Reading antibody mutations against an HTH hxlR-type protein

The target is an HTH hxlR-type domain-containing protein: MGKARHSRFDCAPGCSVEAAIGLLDGKWKSIILWHLLQEDILRFNELRRRIPNVTQKMLTNQLRELEEDGLILRKVYAQVPPKVEYRLSDLGLTLKPILLALKEWGEDHLDLYGRAKQV

The starting antibody Fv, numbered sequentially along each chain, is: VH: QVQLVQSGAEVKKPGASVKVSCKASGYNSSLGAINWMRQAPGQGLEWMGWIDDWEDKTTYADKFQGRVTFTLDTSISTAYMELSRLRSDDTAVYYCARGIASPYIGRLGKWGQGTLVTVSS VL: DVVMTQSPLSLPVTLGQPASISCRSSQSLPRLAIYSYLHWYLQKPGQSPQLLIYLSSMRDWGVPDRFSGSGSGTDFTLKISRVEAEDVGVYYCMQATNGRPTFGQGTKLEIK

All the structures and changes in binding described here come from computation, not from measurement.

Problem: What happens when heavy-chain N28I replaces a polar amide in CDR-H1 with a branched hydrocarbon?

Solution: Predicted affinity holds about level, and the starting design remains the incumbent, the best design so far. N28 hydrogen-bonds to the backbone of target E39 and I41, while isoleucine finds no lasting contact. Those bonds appear to add little overall.

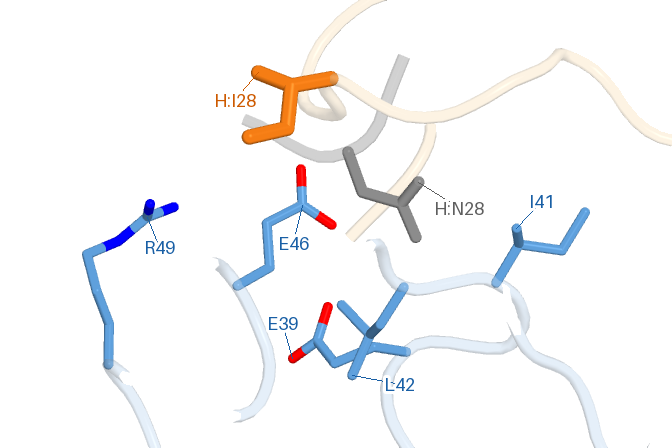
Heavy-chain N28I, with the old side chain in gray, the new one in orange and target residues, including E39 and I41, in blue. Each close-up shows one of several predicted models, with close polar atoms joined by dashes; only those that persist from model to model count as bonds in the text.

Problem: How does a mutant fare with heavy-chain S30T in CDR-H1 and heavy-chain A101G in CDR-H3?

Solution: It is about as likely to bind as the incumbent, by the model, and is set aside. Threonine keeps serine's contact with target I41 but loses its hydrogen bond to E85. Alanine only grazes target R87, D90 and L93, whereas glycine makes backbone hydrogen bonds to D40 and R87. The loss and gain may cancel, or neither may matter much.

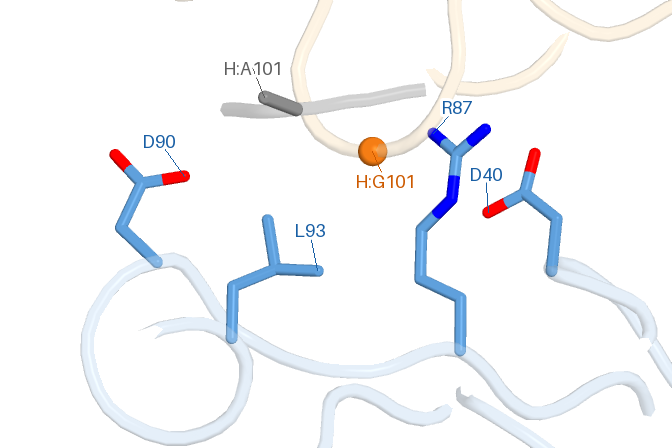
Heavy-chain A101G beside target D40, R87, D90 and L93.

Problem: Does it matter if heavy-chain P103T takes a rigid proline out of CDR-H3?

Solution: Predicted binding is essentially unchanged, so the incumbent stands. Neither residue stays in contact with the target, and the loop seems to manage without proline's constraint on its backbone.

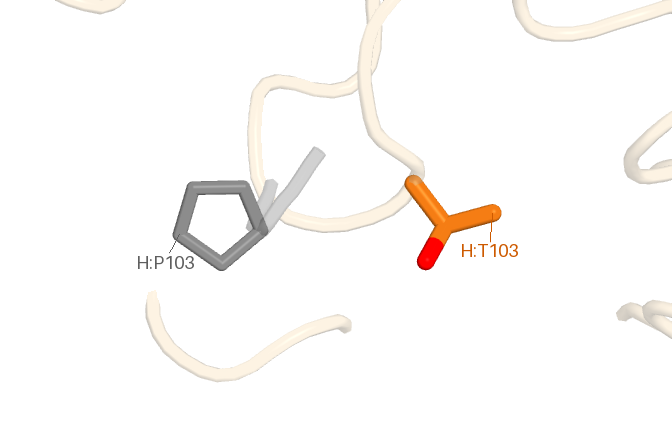
Heavy-chain P103T, with the old binder laid onto the new pose and no target residue close enough to draw.

Problem: What comes of light-chain L32I, which moves the branch point of a hydrophobic side chain in CDR-L1?

Solution: Predicted affinity rises, and this mutant becomes the incumbent. Leucine rests against target D90 and T94; isoleucine keeps both and also reaches L91. The side chains are isomers, so the gain probably reflects a closer fit to this target helix.

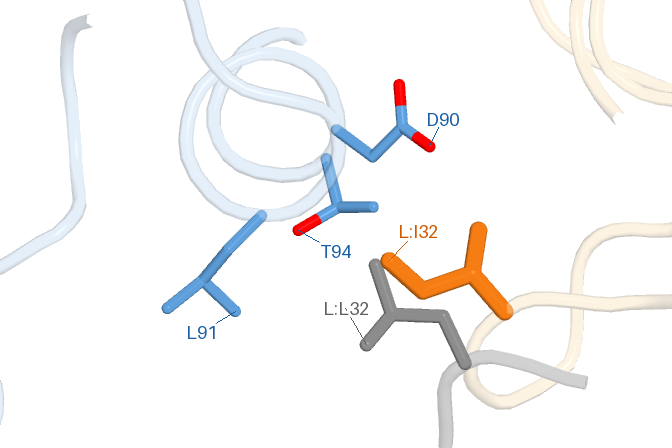
Light-chain L32I with target D90, L91 and T94.

Problem: What if heavy-chain S29T in CDR-H1 is paired with light-chain Y35L in CDR-L1?

Solution: The mutant is predicted to bind far worse, and both mutations are dropped. In the incumbent, heavy-chain S29 brushes target E46 and light-chain Y35 lies against target T94. The model cannot place the mutant reliably, so there are no new contacts to compare. Losing the aromatic ring is a plausible cause, but neither mutation is tested alone.

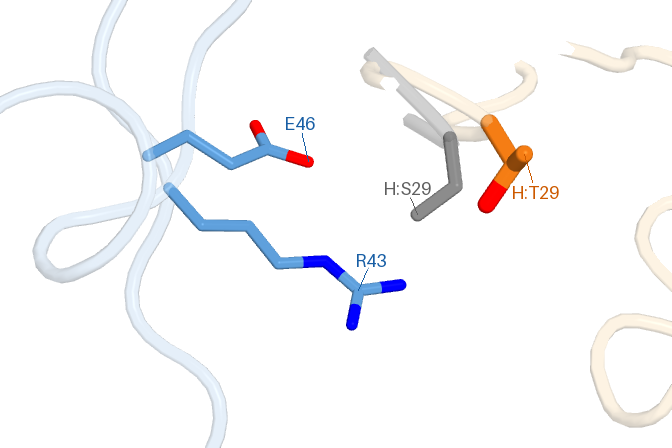
Heavy-chain S29T with target R43 and E46.

Problem: Heavy-chain R107I exchanges a positive charge in CDR-H3 for a shorter, nonpolar side chain. How does the design respond?

Solution: By the model it is more likely to bind, making it the new incumbent. Arginine's salt bridge to target D40 gives way to a glancing contact with L93. Elsewhere, heavy-chain D53, A101 and S102 gain backbone hydrogen bonds to target K75, D40 and D90 respectively, while light-chain Y37 lets go of D90. Since isoleucine touches so little, the benefit may come from how the surrounding loops settle.

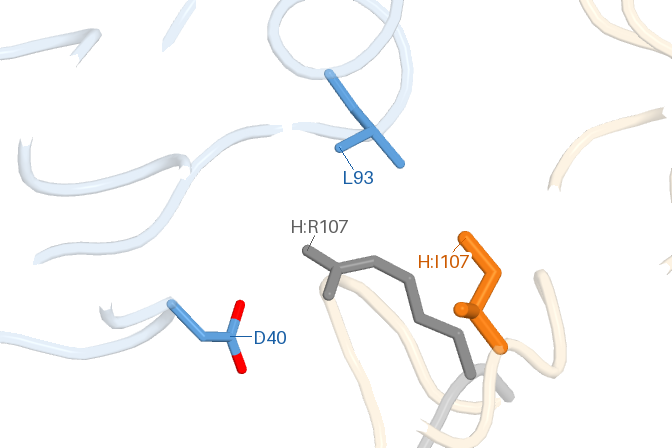
Heavy-chain R107I near target D40 and L93.

Problem: What does heavy-chain G99S do by adding a small polar side chain to CDR-H3?

Solution: It leaves predicted affinity about where it is, and glycine stays. Either residue only skims target D40. Heavy-chain S102 loses its hydrogen bonds to target D90, and the contacts do not explain why that carries no clear cost.

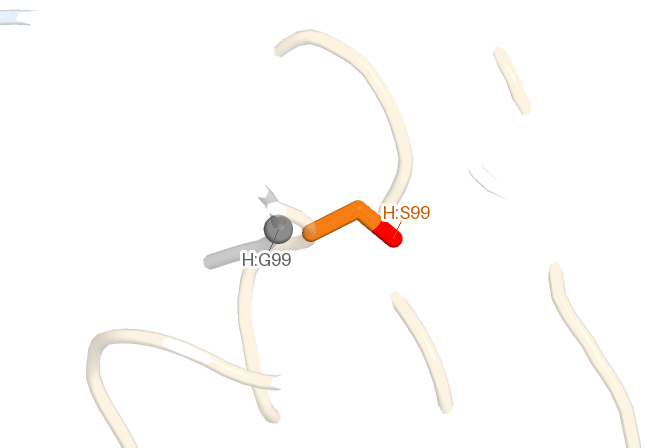
Heavy-chain G99S, with no target residue near enough to be shown.

Problem: How do heavy-chain Y27Q and S29E, which remove a ring and add a negative charge in CDR-H1, work together?

Solution: This mutant is predicted to bind better and takes over as the incumbent. Y27 by now only grazes target E46, and glutamine grazes E46 and R50. S29 lightly touches target R43 and E46, while glutamate has no steady partner. Farther off, heavy-chain D53 gains a hydrogen bond to target Y77 and heavy-chain I100 settles against target D40, but heavy-chain W54 loses its packing on target I41 and its backbone bond to K75. The benefit may be indirect, and it cannot be assigned to either mutation.

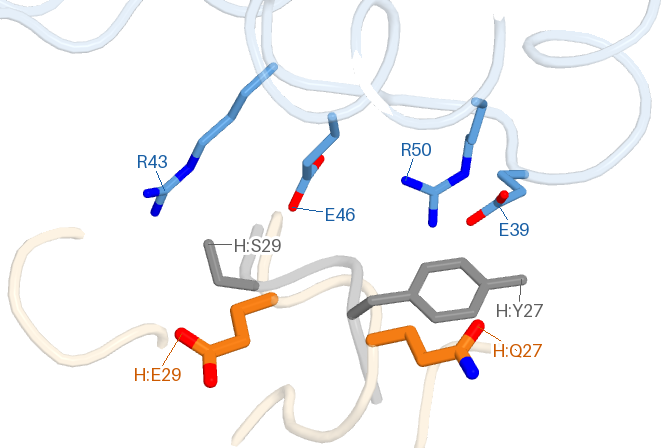
Heavy-chain Y27Q and S29E with target E39, R43, E46 and R50.

Problem: What follows from heavy-chain S102K in CDR-H3 together with light-chain L55M in CDR-L2?

Solution: Predicted affinity falls sharply, so the incumbent is kept. S102 hydrogen-bonds to target D90 through both backbone and side chain. Lysine, despite its complementary charge, lies against target L73 instead, and heavy-chain D52 loses its salt bridge to target R87. Methionine sits on target L93 just as leucine does, which makes lysine the likelier culprit without proving it.

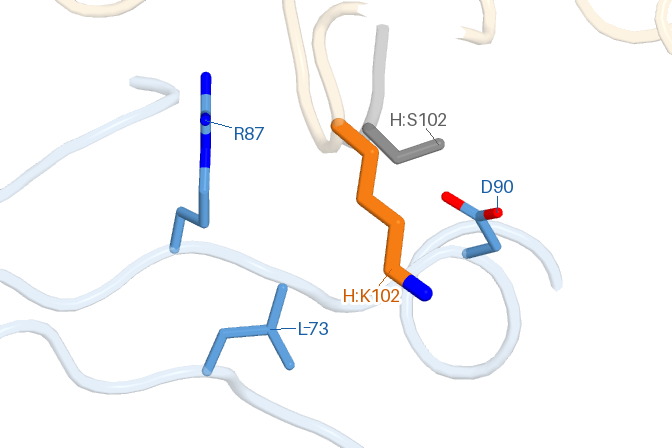
Heavy-chain S102K among target L73, R87 and D90.

Problem: What is the effect of heavy-chain A101L, which enlarges a nonpolar side chain in CDR-H3?

Solution: The mutant is less likely to bind, by the model, and alanine is retained. Alanine rests on target D90; leucine also reaches L88 and L93 and makes backbone hydrogen bonds to D40 and R87. Although some bonds form elsewhere too, heavy-chain D52 loses its salt bridge to target R87, and heavy-chain D53 its bonds to target K75 and Y77. Fitting the extra bulk may disturb CDR-H2.

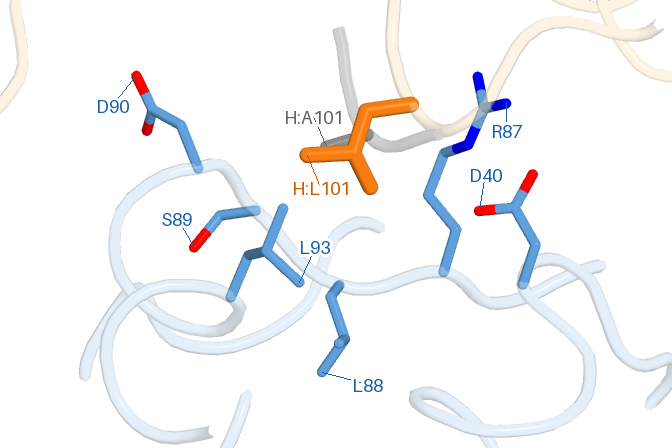
Heavy-chain A101L with target D40, R87, L88, D90 and L93.

Problem: And heavy-chain S102L, which puts a hydrophobic side chain where CDR-H3 has a hydroxyl?

Solution: It is predicted to bind worse and is not carried forward. Leucine trades the hydrogen bonds to target D90 for packing on L73 and R87, and the salt bridge from heavy-chain D52 to target R87 disappears again. Heavy-chain G99S loses the same D90 bonds without a clear penalty, so the trouble with both leucine and lysine may be crowding near R87.

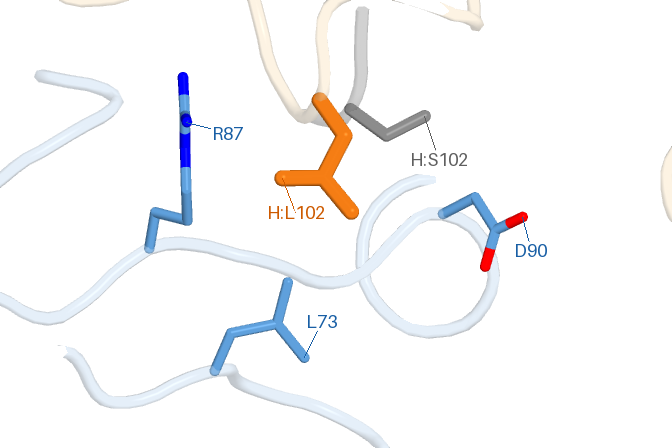
Heavy-chain S102L beside target L73, R87 and D90.

Problem: Light-chain Y54A trims a framework tyrosine next to CDR-L2 down to a methyl group. What changes?

Solution: Predicted binding stays much the same, and the incumbent keeps its place. Tyrosine covers target L93 and hydrogen-bonds to K96, while alanine holds neither. Light-chain M58 shifts its packing from target T94 to K96, which may partly compensate.

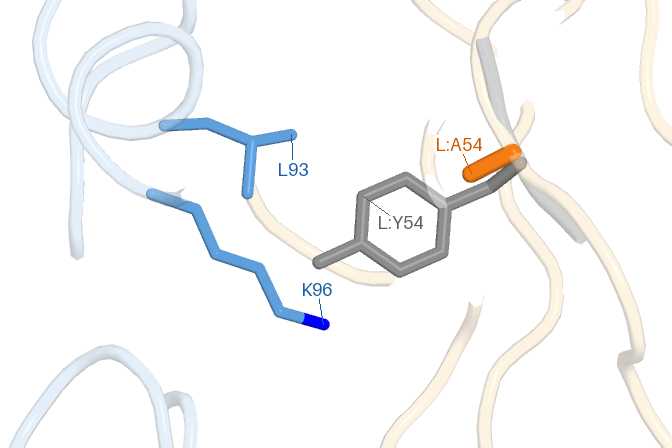
Light-chain Y54A with target L93 and K96.

Problem: What happens when heavy-chain A33D in CDR-H1 and heavy-chain I105K in CDR-H3 replace nonpolar residues with charged ones?

Solution: The model rates this mutant far less likely to bind, and it is discarded. Aspartate turns alanine's faint contact with target R87 into a salt bridge, but heavy-chain D52 loses its own bridge to that arginine. Lysine hardly meets target D90, where isoleucine packs. The pair may pay to strip water from new charges while merely swapping salt bridges, though each mutation's share is unknown.

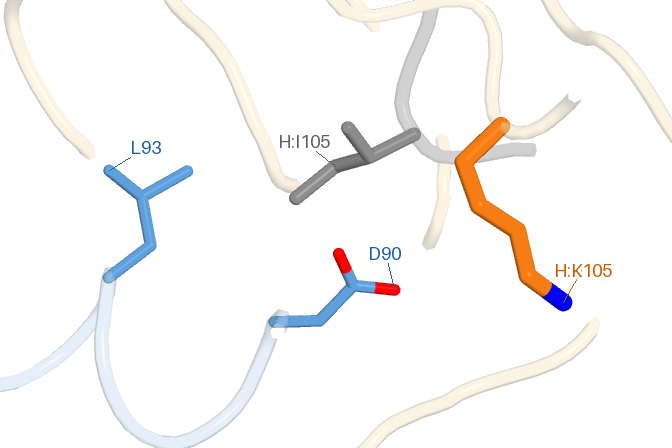
Heavy-chain I105K near target D90 and L93.

Problem: How does light-chain R100P, which introduces a proline into CDR-L3, compare with the incumbent?

Solution: Predicted affinity falls a long way, so arginine stays. Neither residue has a stable target contact, so direct contacts do not explain the result. Heavy-chain D53 loses its backbone bond to target K75, and heavy-chain A101 its packing on target D90. Proline may reshape a loop that supports the heavy chain.

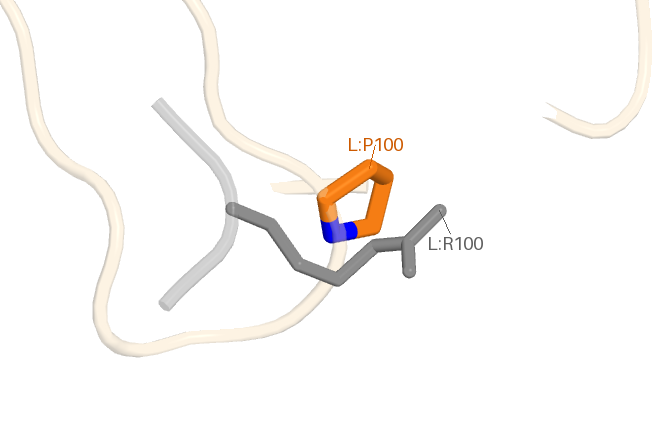
Light-chain R100P, with no target residue within drawing range.

Problem: What about larger side chains on both chains, with heavy-chain S30L in CDR-H1 and light-chain M58Y in CDR-L2?

Solution: The pair is predicted to bind much worse, leaving the incumbent unchanged. Leucine spreads from target I41 onto L42, R43 and E85 but cannot make serine's hydrogen bond to E85. Tyrosine keeps methionine's contact with target P97 and loses T94, while light-chain L55 and R59 release target L93 and K96. A looser hold on that helix could explain the drop, though either mutation might be responsible.

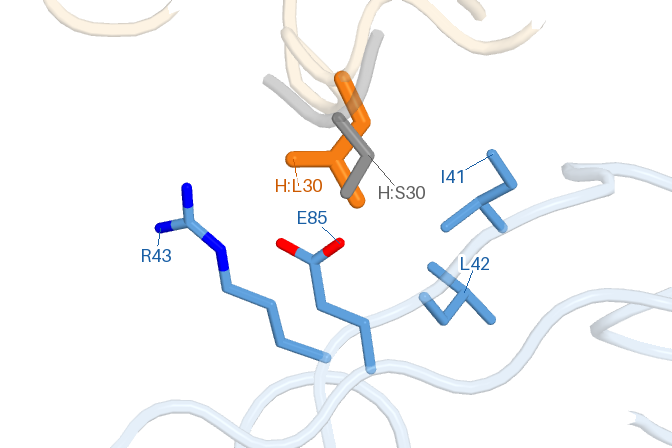
Heavy-chain S30L with target I41, L42, R43 and E85.

Problem: What does heavy-chain D53W bring by replacing a small acid in CDR-H2 with a large aromatic ring?

Solution: Predicted affinity falls, and aspartate is kept. D53 makes a backbone hydrogen bond to target K75 and also hydrogen-bonds to Y77. Tryptophan packs against both and still bonds to Y77, but the K75 bond is gone. The added packing apparently fails to repay that loss, or the loss of a negative charge near a lysine.

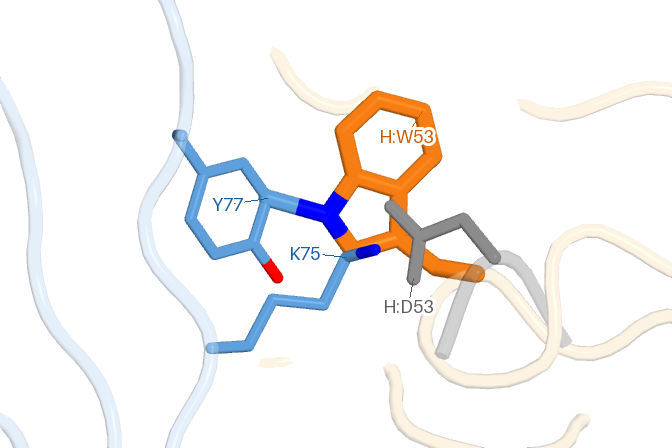
Heavy-chain D53W alongside target K75 and Y77.

The best design overall carries light-chain L32I and heavy-chain Y27Q, S29E and R107I. Its interface is modelled with confidence, and it is predicted to bind far better than the start.

Its sequence is: VH: QVQLVQSGAEVKKPGASVKVSCKASGQNESLGAINWMRQAPGQGLEWMGWIDDWEDKTTYADKFQGRVTFTLDTSISTAYMELSRLRSDDTAVYYCARGIASPYIGILGKWGQGTLVTVSS VL: DVVMTQSPLSLPVTLGQPASISCRSSQSLPRIAIYSYLHWYLQKPGQSPQLLIYLSSMRDWGVPDRFSGSGSGTDFTLKISRVEAEDVGVYYCMQATNGRPTFGQGTKLEIK

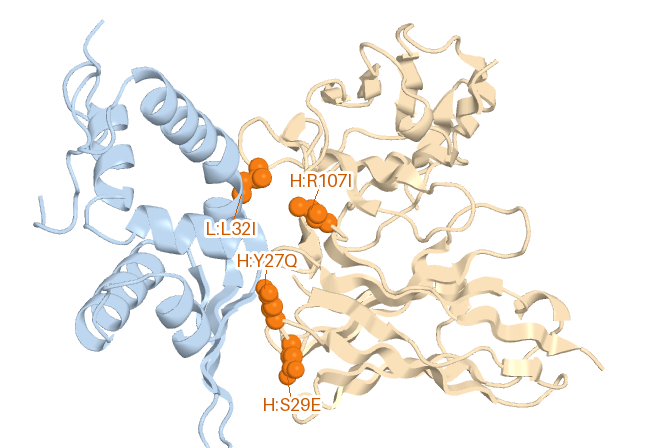
The whole final complex, with the target in pale blue, the binder in pale orange and side chains that differ from the start as orange spheres.

Along the target helix from D90 to L100, the predictions favor well-fitted hydrophobic side chains. Light-chain I32 is preferred over leucine, and light-chain Y35, L55, M58 and W61 continue the packing, with W61 also reaching target W34, L37 and Q38. CDR-H3 meets the same helix through heavy-chain I100, A101, S102 and I105. There the model prefers small residues at 101 and 102, and isoleucine over arginine at nearby 107.

On the target's strands and adjoining loop, the favored design combines the broad aromatic face of heavy-chain W54 with polar pairings: heavy-chain D52 with target R87, D53 with target K75 and Y77, S30 with target E85, and R98 with target D40. Heavy-chain Q27 and E29 are favored as a pair, while heavy-chain 28, 99 and 103 and light-chain 54 tolerate the replacements tried.

The predictions argue against bulk at heavy-chain 53, 101 and 102, and against proline at light-chain 100. They also disfavor charging heavy-chain 33 and 105 together, and the paired mutations that replace light-chain Y35 or M58. On this target, they favor added packing when it leaves the neighboring contacts in place.